The surface that the binder covered on its target, a DUF732 domain-containing protein from Mycobacteriaceae, was mostly helical and bordered by loops. It mixed exposed aliphatic and aromatic side chains with serines and glutamines. All structures and binding effects described here were computed, and none was measured.

Target sequence: MTSSVAPQDPGVGSVGQPNTDTLATTDEQREFLAALTKAGVHPSSELMALSIGSYICQAHGAGQSDQAVRDFVLPLIRGDLRDAQPDVAATAMTNQVDAVTSAYMRIATDRLC

Starting design, an 84-residue minibinder: RNKKFIKQVKKIIRQFAELFRSYLEKNKDDGDSEEKRKILLLTFFKFLFFLIAIIKNNIDDPEEIEELIELIIEQLEELLKLLD

Structure prediction before any mutation:
Amino acid sequence: MTSSVAPQDPGVGSVGQPNTDTLATTDEQREFLAALTKAGVHPSSELMALSIGSYICQAHGAGQSDQAVRDFVLPLIRGDLRDAQPDVAATAMTNQVDAVTSAYMRIATDRLC
Amino acid sequence: RNKKFIKQVKKIIRQFAELFRSYLEKNKDDGDSEEKRKILLLTFFKFLFFLIAIIKNNIDDPEEIEELIELIIEQLEELLKLLD
Repeated sequence: MTSSVAPQDPGVGSVGQPNTDTLATTDEQREFLAALTKAGVHPSSELMALSIGSYICQAHGAGQSDQAVRDFVLPLIRGDLRDAQPDVAATAMTNQVDAVTSAYMRIATDRLC
Repeated sequence: RNKKFIKQVKKIIRQFAELFRSYLEKNKDDGDSEEKRKILLLTFFKFLFFLIAIIKNNIDDPEEIEELIELIIEQLEELLKLLD
């Protein structure tokens, strides 16, 4: 007894403009990225955001304190924001970094962990 | 076309490895440094598993995969020097 696979679509040629920035991600990873966008967090890349989120979950699971996790990811987030906003004053940048780090911590805990 | 993605992966590898090394240096003299080292190593290896999954699922070219794995190994070797 053999089972058929679903039929393949025949090609019609290029049907849209390719976007090579799309990552292959799990459903949980896509939800994490979507939640970041809803919170107003705009990472330099999906890979950077997923890496920060993965670190947060792995570090918490390994027993690191919230403060240790925050201290570890903070320079990554600062660099990412500074690269996106090179003209922003250092004081305003510090407040934004703290808010974005808190958003990463919350959203990763809710969606990735 | 993977050139931009490869660059992004290399950036992640270098930045996280630097932060792992910096954490070890800052904590090498603490009274509980052995426990912190174990926790960081567990975190690091689980993070590497995430990166390898991303690489495997998004890169088809074996030469590009090998290049990224060599960078990971280089960073791992540097990290291991700090544990001794």

The binder's first helix laid V9, I12, F16, L19 and F20 across a largely hydrophobic patch that included target L47, M48, Y55, F72 and L76. Its second helix ran from target Q64, past Y55 and S51, to the loop holding A24. Each round applied its replacements to the running best, initially the starting design.

## Round 1: F16W+L42A

F16W+L42A came out behind in the prediction. In the first helix, W16 kept the phenylalanine's target partners and added I52, but binder I12 lost target S51. In the second, A42 gave up the leucine's packing against target A62. Either crowding by the larger ring or the shortened side chain could have been responsible.

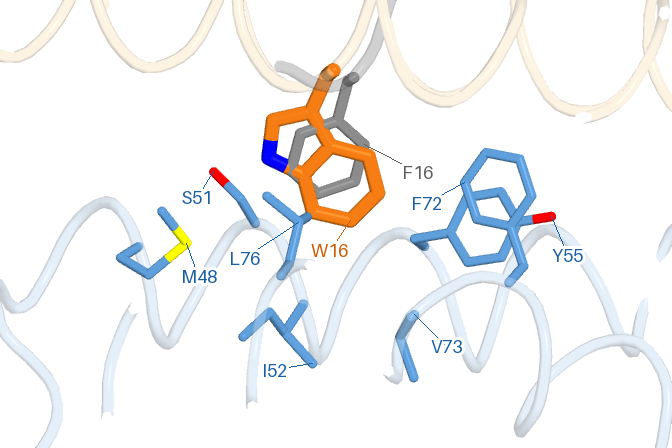
F16W near target I52, Y55, F72 and L76, with the old side chain gray, the new one orange and target residues blue. The close-ups each come from a single predicted structure, whose polar contacts are dashed; the text follows the consensus of the predictions, so the two can differ.

## Round 2: F20D+K46I

With F20D+K46I, the modelled interface deteriorated sharply. Binder F20 had rested against target Y55 and F72, whereas aspartate reached only F72, and binder F16 lost its own contact with that ring. I46 still met target Q58. A carboxylate among aromatic rings, where shedding water is costly, seemed the likelier cause.

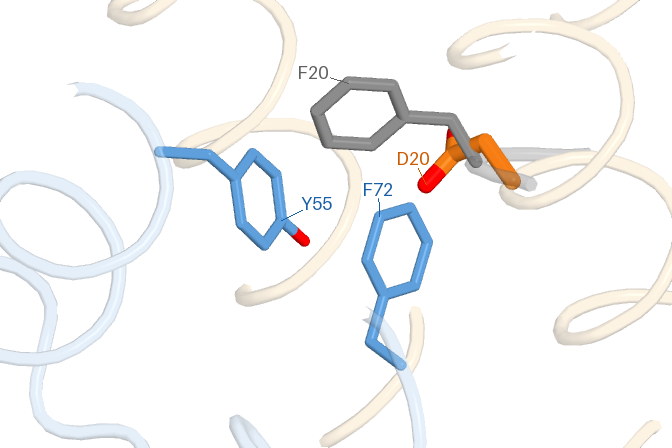
F20D beside target Y55 and F72.

## Round 3: F16Q+I39L

F16Q+I39L was predicted to impair binding severely. Binder F16 had nestled among target S51, Y55, F72 and L76, while glutamine only grazed this patch. L39 left target A62 but formed a backbone hydrogen bond with Q64. That bond probably could not make up for exchanging a well-packed ring for a flexible, polar side chain.

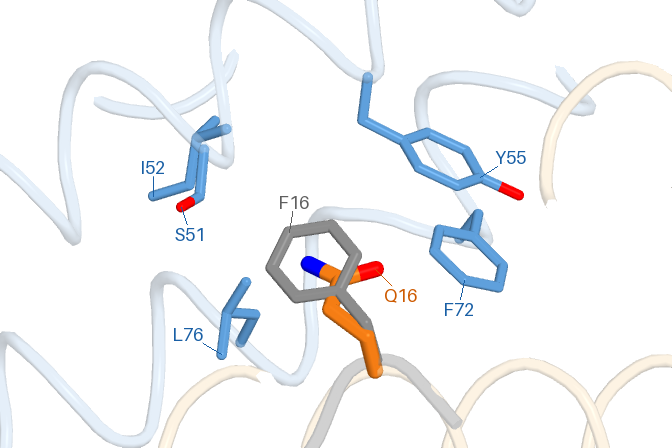
F16Q among target S51, I52, Y55, F72 and L76.

## Round 4: Y23T+I54Q

Y23T+I54Q came out ahead in the prediction and became the running best. In the second helix, I54 had only brushed target A24 and L47, but Q54 settled against L47. Binder F5 also reached L47, and binder Q8 met target S45. Neither residue at binder position 23 engaged the target much. Glutamine may have suited a partly exposed site by packing its methylenes while leaving its amide in water, though the two replacements were not tested apart.

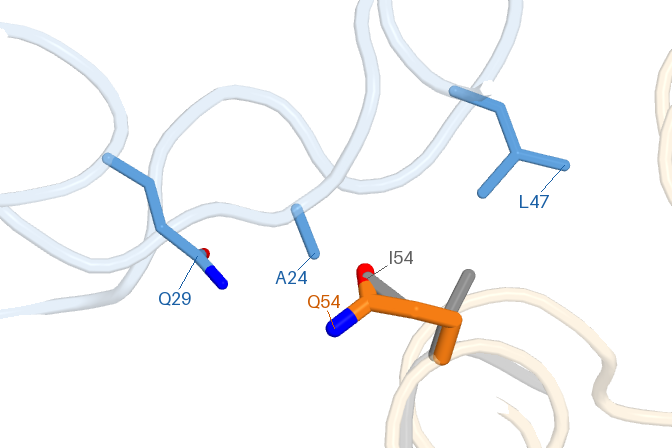
I54Q with target A24, Q29 and L47.

## Round 5: K46T+N57V

K46T+N57V left predicted binding about the same and was not kept. T46 preserved the lysine's packing against target Q58 and added a hydrogen bond to it, while V57, like the asparagine, only skimmed target A24. The new bond may have done little more than replace bonds to water.

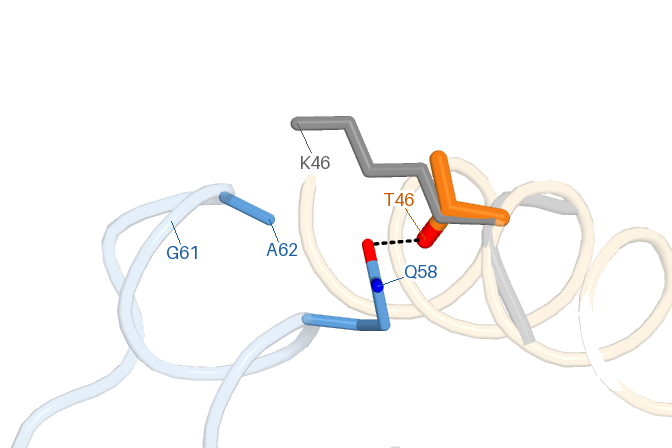
K46T next to target Q58, G61 and A62.

## Round 6: F5I+F47Y

F5I+F47Y made the design less likely to bind, by the model. Early in the first helix, F5 had spanned target L23 and L47, whereas isoleucine made only a glancing contact with T22. Y47 stayed against target S51 and Y55. The lost leucine packing offered the simpler explanation, although a cost from the added hydroxyl could not be excluded.

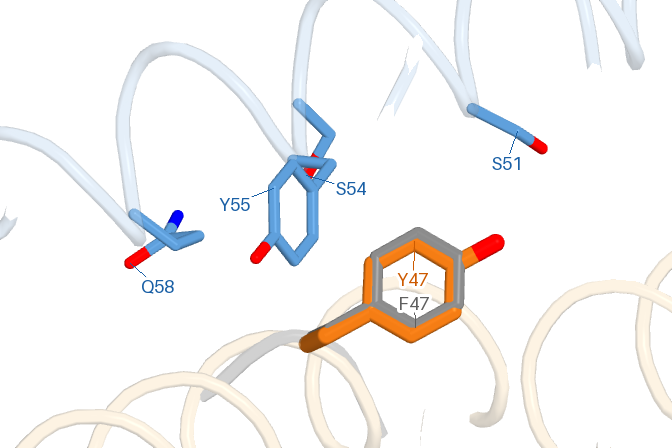
F47Y against target S51, S54, Y55 and Q58.

## Round 7: I12F+L40I

I12F+L40I fell far behind in the prediction. Binder I12 had fitted among target L47, M48 and S51, while L40 lay at the fringe of target Y55 and Q64. The variant could not be placed reliably on the target, so there were no new contacts to interpret. A ring too bulky for position 12 was plausible but unconfirmed.

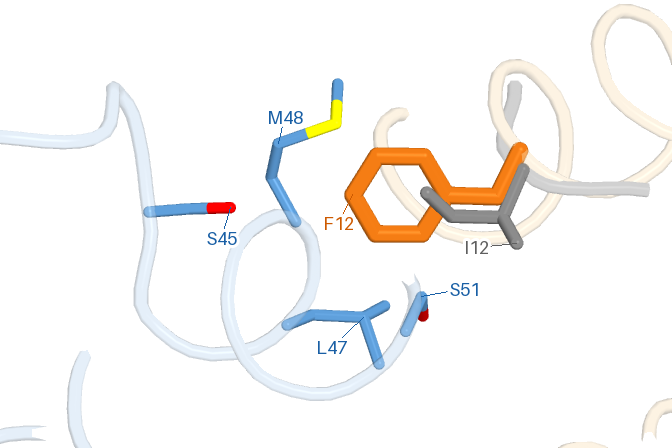
I12F with target S45, L47, M48 and S51.

## Round 8: F50Y+L51D

The modelled interface deteriorated greatly with F50Y+L51D. In the second helix, Y50 hydrogen-bonded to target Q29 and kept target L50, but lost the phenylalanine's packing against S51 and S54. Binder D51 hydrogen-bonded to target S51, which the leucine had scarcely touched. Binder Q8, I12 and L42 also lost contacts. The new bonds apparently did not repay the disturbed packing and the possible burial of a charge.

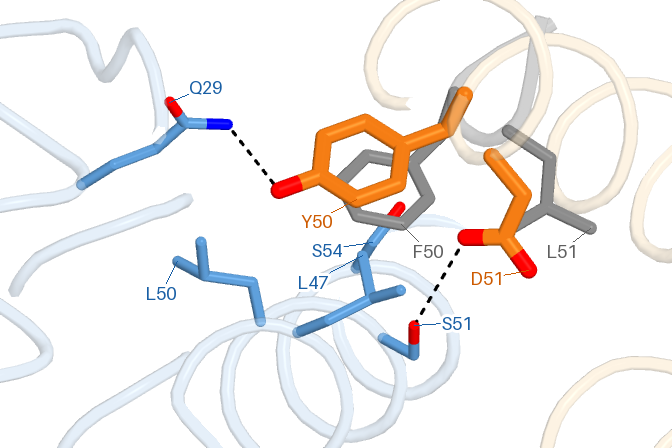
F50Y+L51D near target Q29, L50, S51 and S54.

## Round 9: Q15E+F16W

Q15E+F16W was predicted to impair binding. Binder Q15 had leaned on target L76, whereas glutamate only grazed M48. W16 retained the phenylalanine's partners, yet binder I12 lost target S51, as in round 1. The recurrence suggested that tryptophan displaced nearby packing, although it came with another replacement both times.

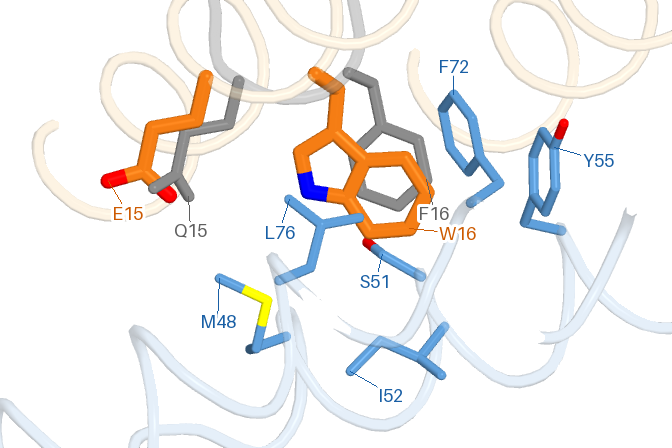
Q15E+F16W among target M48, Y55, F72 and L76.

## Round 10: F5L+N58A

By the model, F5L+N58A was less likely to bind than the running best. L5 held target L23 but no longer reached L47. A58 touched target T22, giving up the asparagine's packing with L23 and its hydrogen bond to the A24 backbone. Binder I12, L42 and F47 also lost contacts, so weakening this end may have shifted both helices.

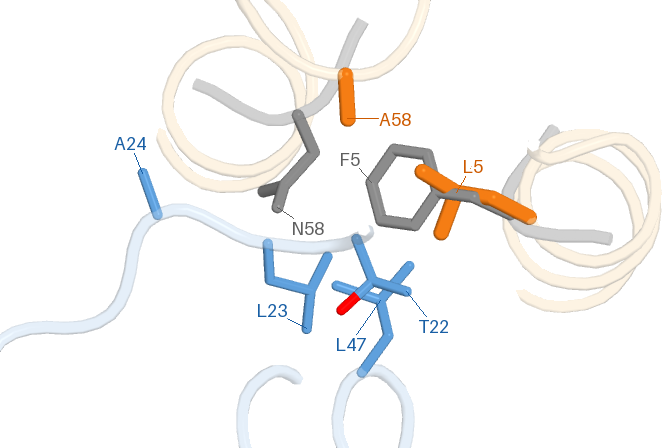
F5L+N58A beside target T22, L23, A24 and L47.

## Round 11: K46T+N58Y

K46T+N58Y came out behind in the prediction. Y58 hydrogen-bonded to the backbone of target T20 and D21 instead of A24, and T46 bonded to target Q58. Binder Q54 gained hydrogen bonds too, but Q8, V9 and I12 lost packing with target S45, L47 and S51, respectively. Since K46T had been tolerated in round 5, the tyrosine was the likelier source of the disturbance.

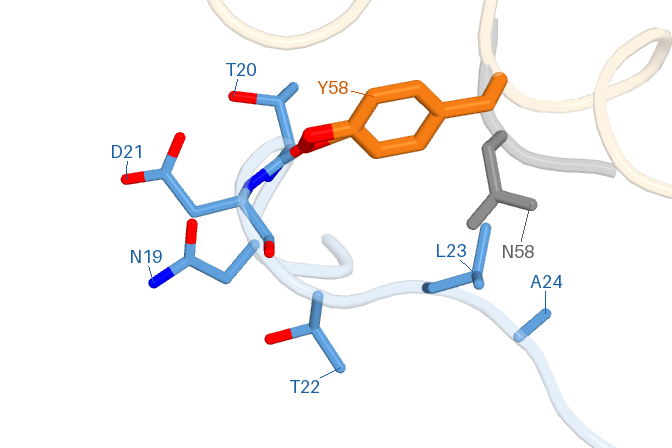
N58Y along the target stretch from N19 to A24.

## Round 12: R1S+V9M

R1S+V9M was predicted to improve binding and was carried forward. Neither arginine nor serine at the binder's N-terminus made a lasting target contact, and M9 lay against target L47 just as valine had. The contacts therefore did not explain the gain. The longer, flexible methionine may have fitted the leucine more closely, but its effect was not isolated.

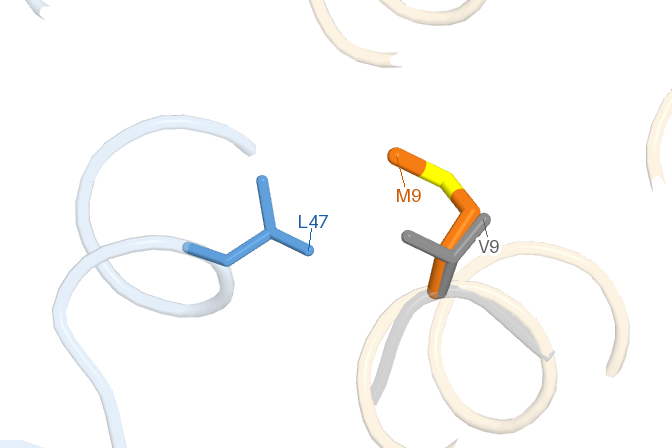
V9M against target L47.

## Round 13: K4S+T43V

K4S+T43V finished about level in the prediction, so the running best stood. S4 dropped the lysine's faint contact with target T20. In the second helix, V43 kept the threonine's packing with target Y55, Q58 and A59 but lacked its hydrogen bond to Q64. The two side chains are similar in shape, which appeared to matter more here than the hydroxyl.

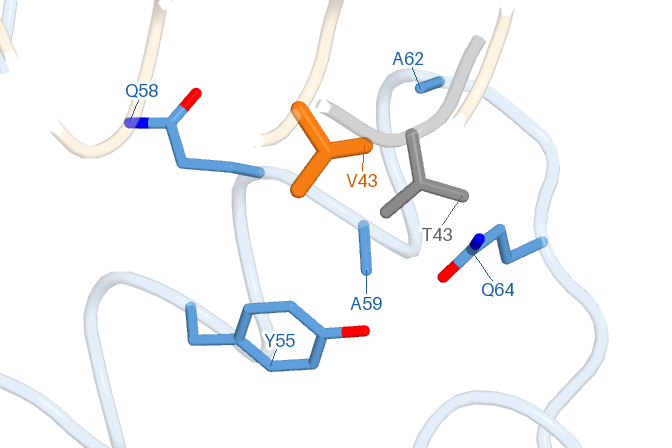
T43V among target Y55, Q58, A59 and Q64.

## Round 14: L19K+I39L

The modelled interface was no better or worse for L19K+I39L, and the pair was set aside. K19 met target F72, P75 and L76 as leucine had, presumably through its hydrocarbon stem with the charge left exposed. L39 retained target Q64 but lost A62 and G63, suggesting some latitude at this edge.

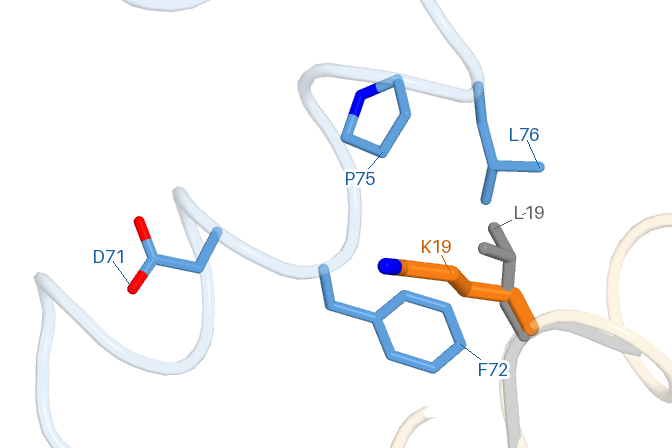
L19K near target D71, F72, P75 and L76.

## Round 15: L42F+N58F

L42F+N58F was about as likely to bind as the running best, by the model, and was not adopted. F42 took over the leucine's contact with target A62. F58 traded the hydrogen bond to target A24 for packing against P18, L23 and T25, while binder Q54 lost target L47. These gains and losses may have cancelled.

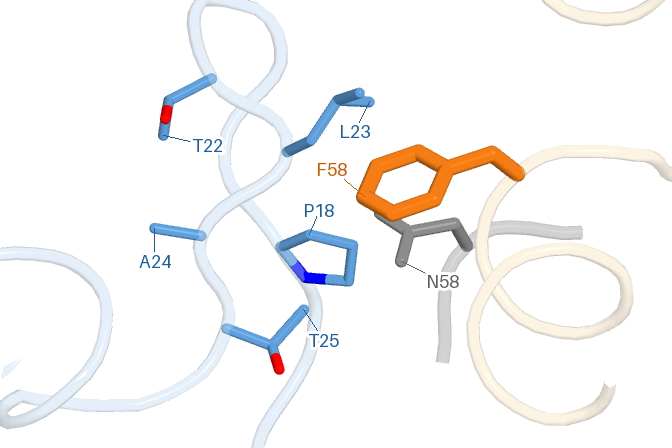
N58F with target P18, L23, A24 and T25.

## Round 16: K4F+N58M

K4F+N58M made no clear difference to predicted binding and was also left out. F4 lay against target N19 and T20, where lysine had only brushed T20. M58 exchanged the bond to target A24 for contact with L23. Extra packing on this loop region seemed to offer little, perhaps because it was mobile.

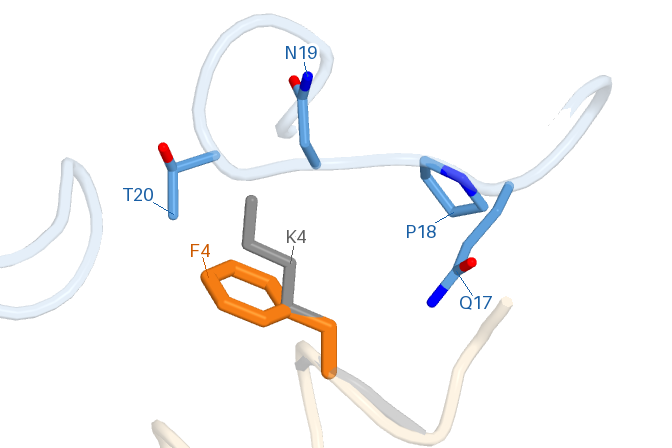
K4F beside target Q17, P18, N19 and T20.

## Round 17: Q15I+L19M

With Q15I+L19M, the prediction was essentially unchanged, as was the choice of running best. I15 kept the glutamine's contact with target L76, and M19 kept the leucine's with target F72, P75 and L76. Binder K11 additionally reached target M48. Both altered positions appeared to accept different side chains that covered the same surface.

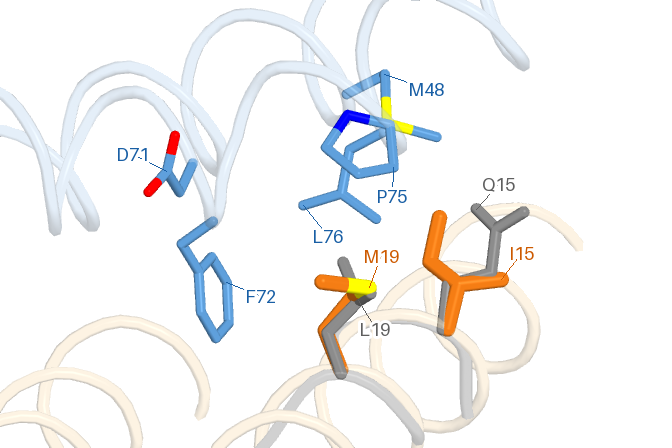
Q15I+L19M near target M48, F72, P75 and L76.

## Round 18: S1G+F5Y

S1G+F5Y roughly tied with the running best in the prediction and was not retained. Binder position 1 remained without a stable target contact, and Y5 spanned target L23 and L47 as phenylalanine had. Isoleucine and leucine had both failed to do so, suggesting that an aromatic ring supplied the necessary reach.

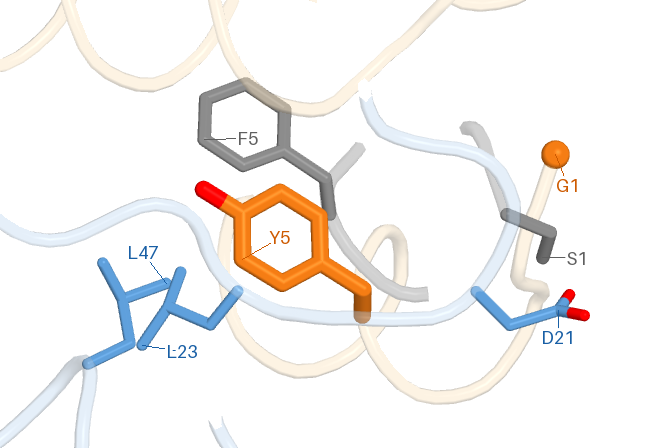
S1G+F5Y with target D21, L23 and L47.

## Round 19: Q15I+T43I

Q15I+T43I was predicted neither to improve nor to impair binding appreciably, and the running best stayed in place. I15 again met target L76. I43 lost the threonine's hydrogen bond but extended its packing to target A62 and Q64, while binder I39 and L42 lost A62. The larger side chain seemed mainly to redistribute contact among neighbours.

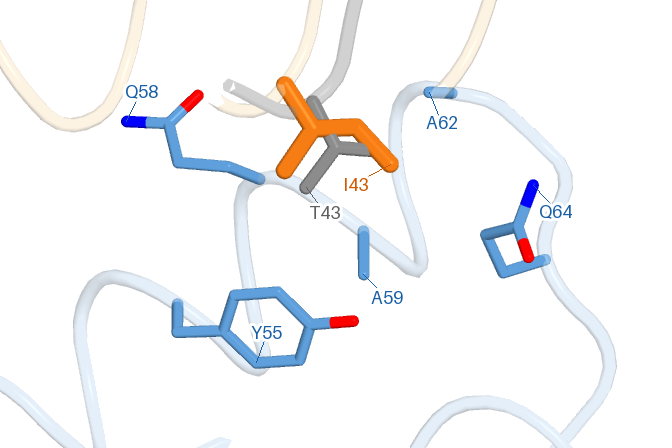
T43I among target Y55, Q58, A59, A62 and Q64.

## The overall best design

The overall best emerged in round 12 and carried R1S+V9M+Y23T+I54Q. It came out far ahead of the starting design in the prediction, with a confidently modelled interface that included a salt bridge between binder K11 and target D83.

Final sequence: SNKKFIKQMKKIIRQFAELFRSTLEKNKDDGDSEEKRKILLLTFFKFLFFLIAQIKNNIDDPEEIEELIELIIEQLEELLKLLD

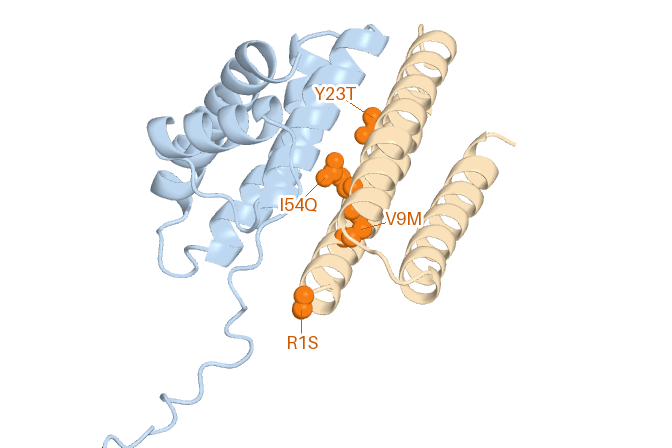
The final complex, with the target pale blue, the binder pale orange and side chains that differ from the start as orange spheres.

## What the target wanted from a binder

The predictions favored a hydrophobic core of binder I12, F16, F20, F47 and F50, covering the target's helical surface around L47, S51, Y55, F72 and L76. Around target L23 and L47, they favored phenylalanine or tyrosine at binder position 5, along with methionine at 9 and glutamine at 54, although those last two each arrived with a second replacement.

The binder's rim was more permissive in the models. Position 43 accepted the β-branched threonine, valine and isoleucine, position 19 accepted leucine, methionine or lysine, and position 15 glutamine or isoleucine. At 58, an asparagine bonded to the target backbone fared about as well as phenylalanine or methionine against target L23, whereas designs with alanine or tyrosine there fell behind.

With the caution that replacements were always paired, the predictions argued against aspartate at binder positions 20 and 51, glutamine at 16, and bulkier rings at 12 or 16. They favored preserving snug nonpolar packing at the centre over gaining hydrogen bonds at its expense.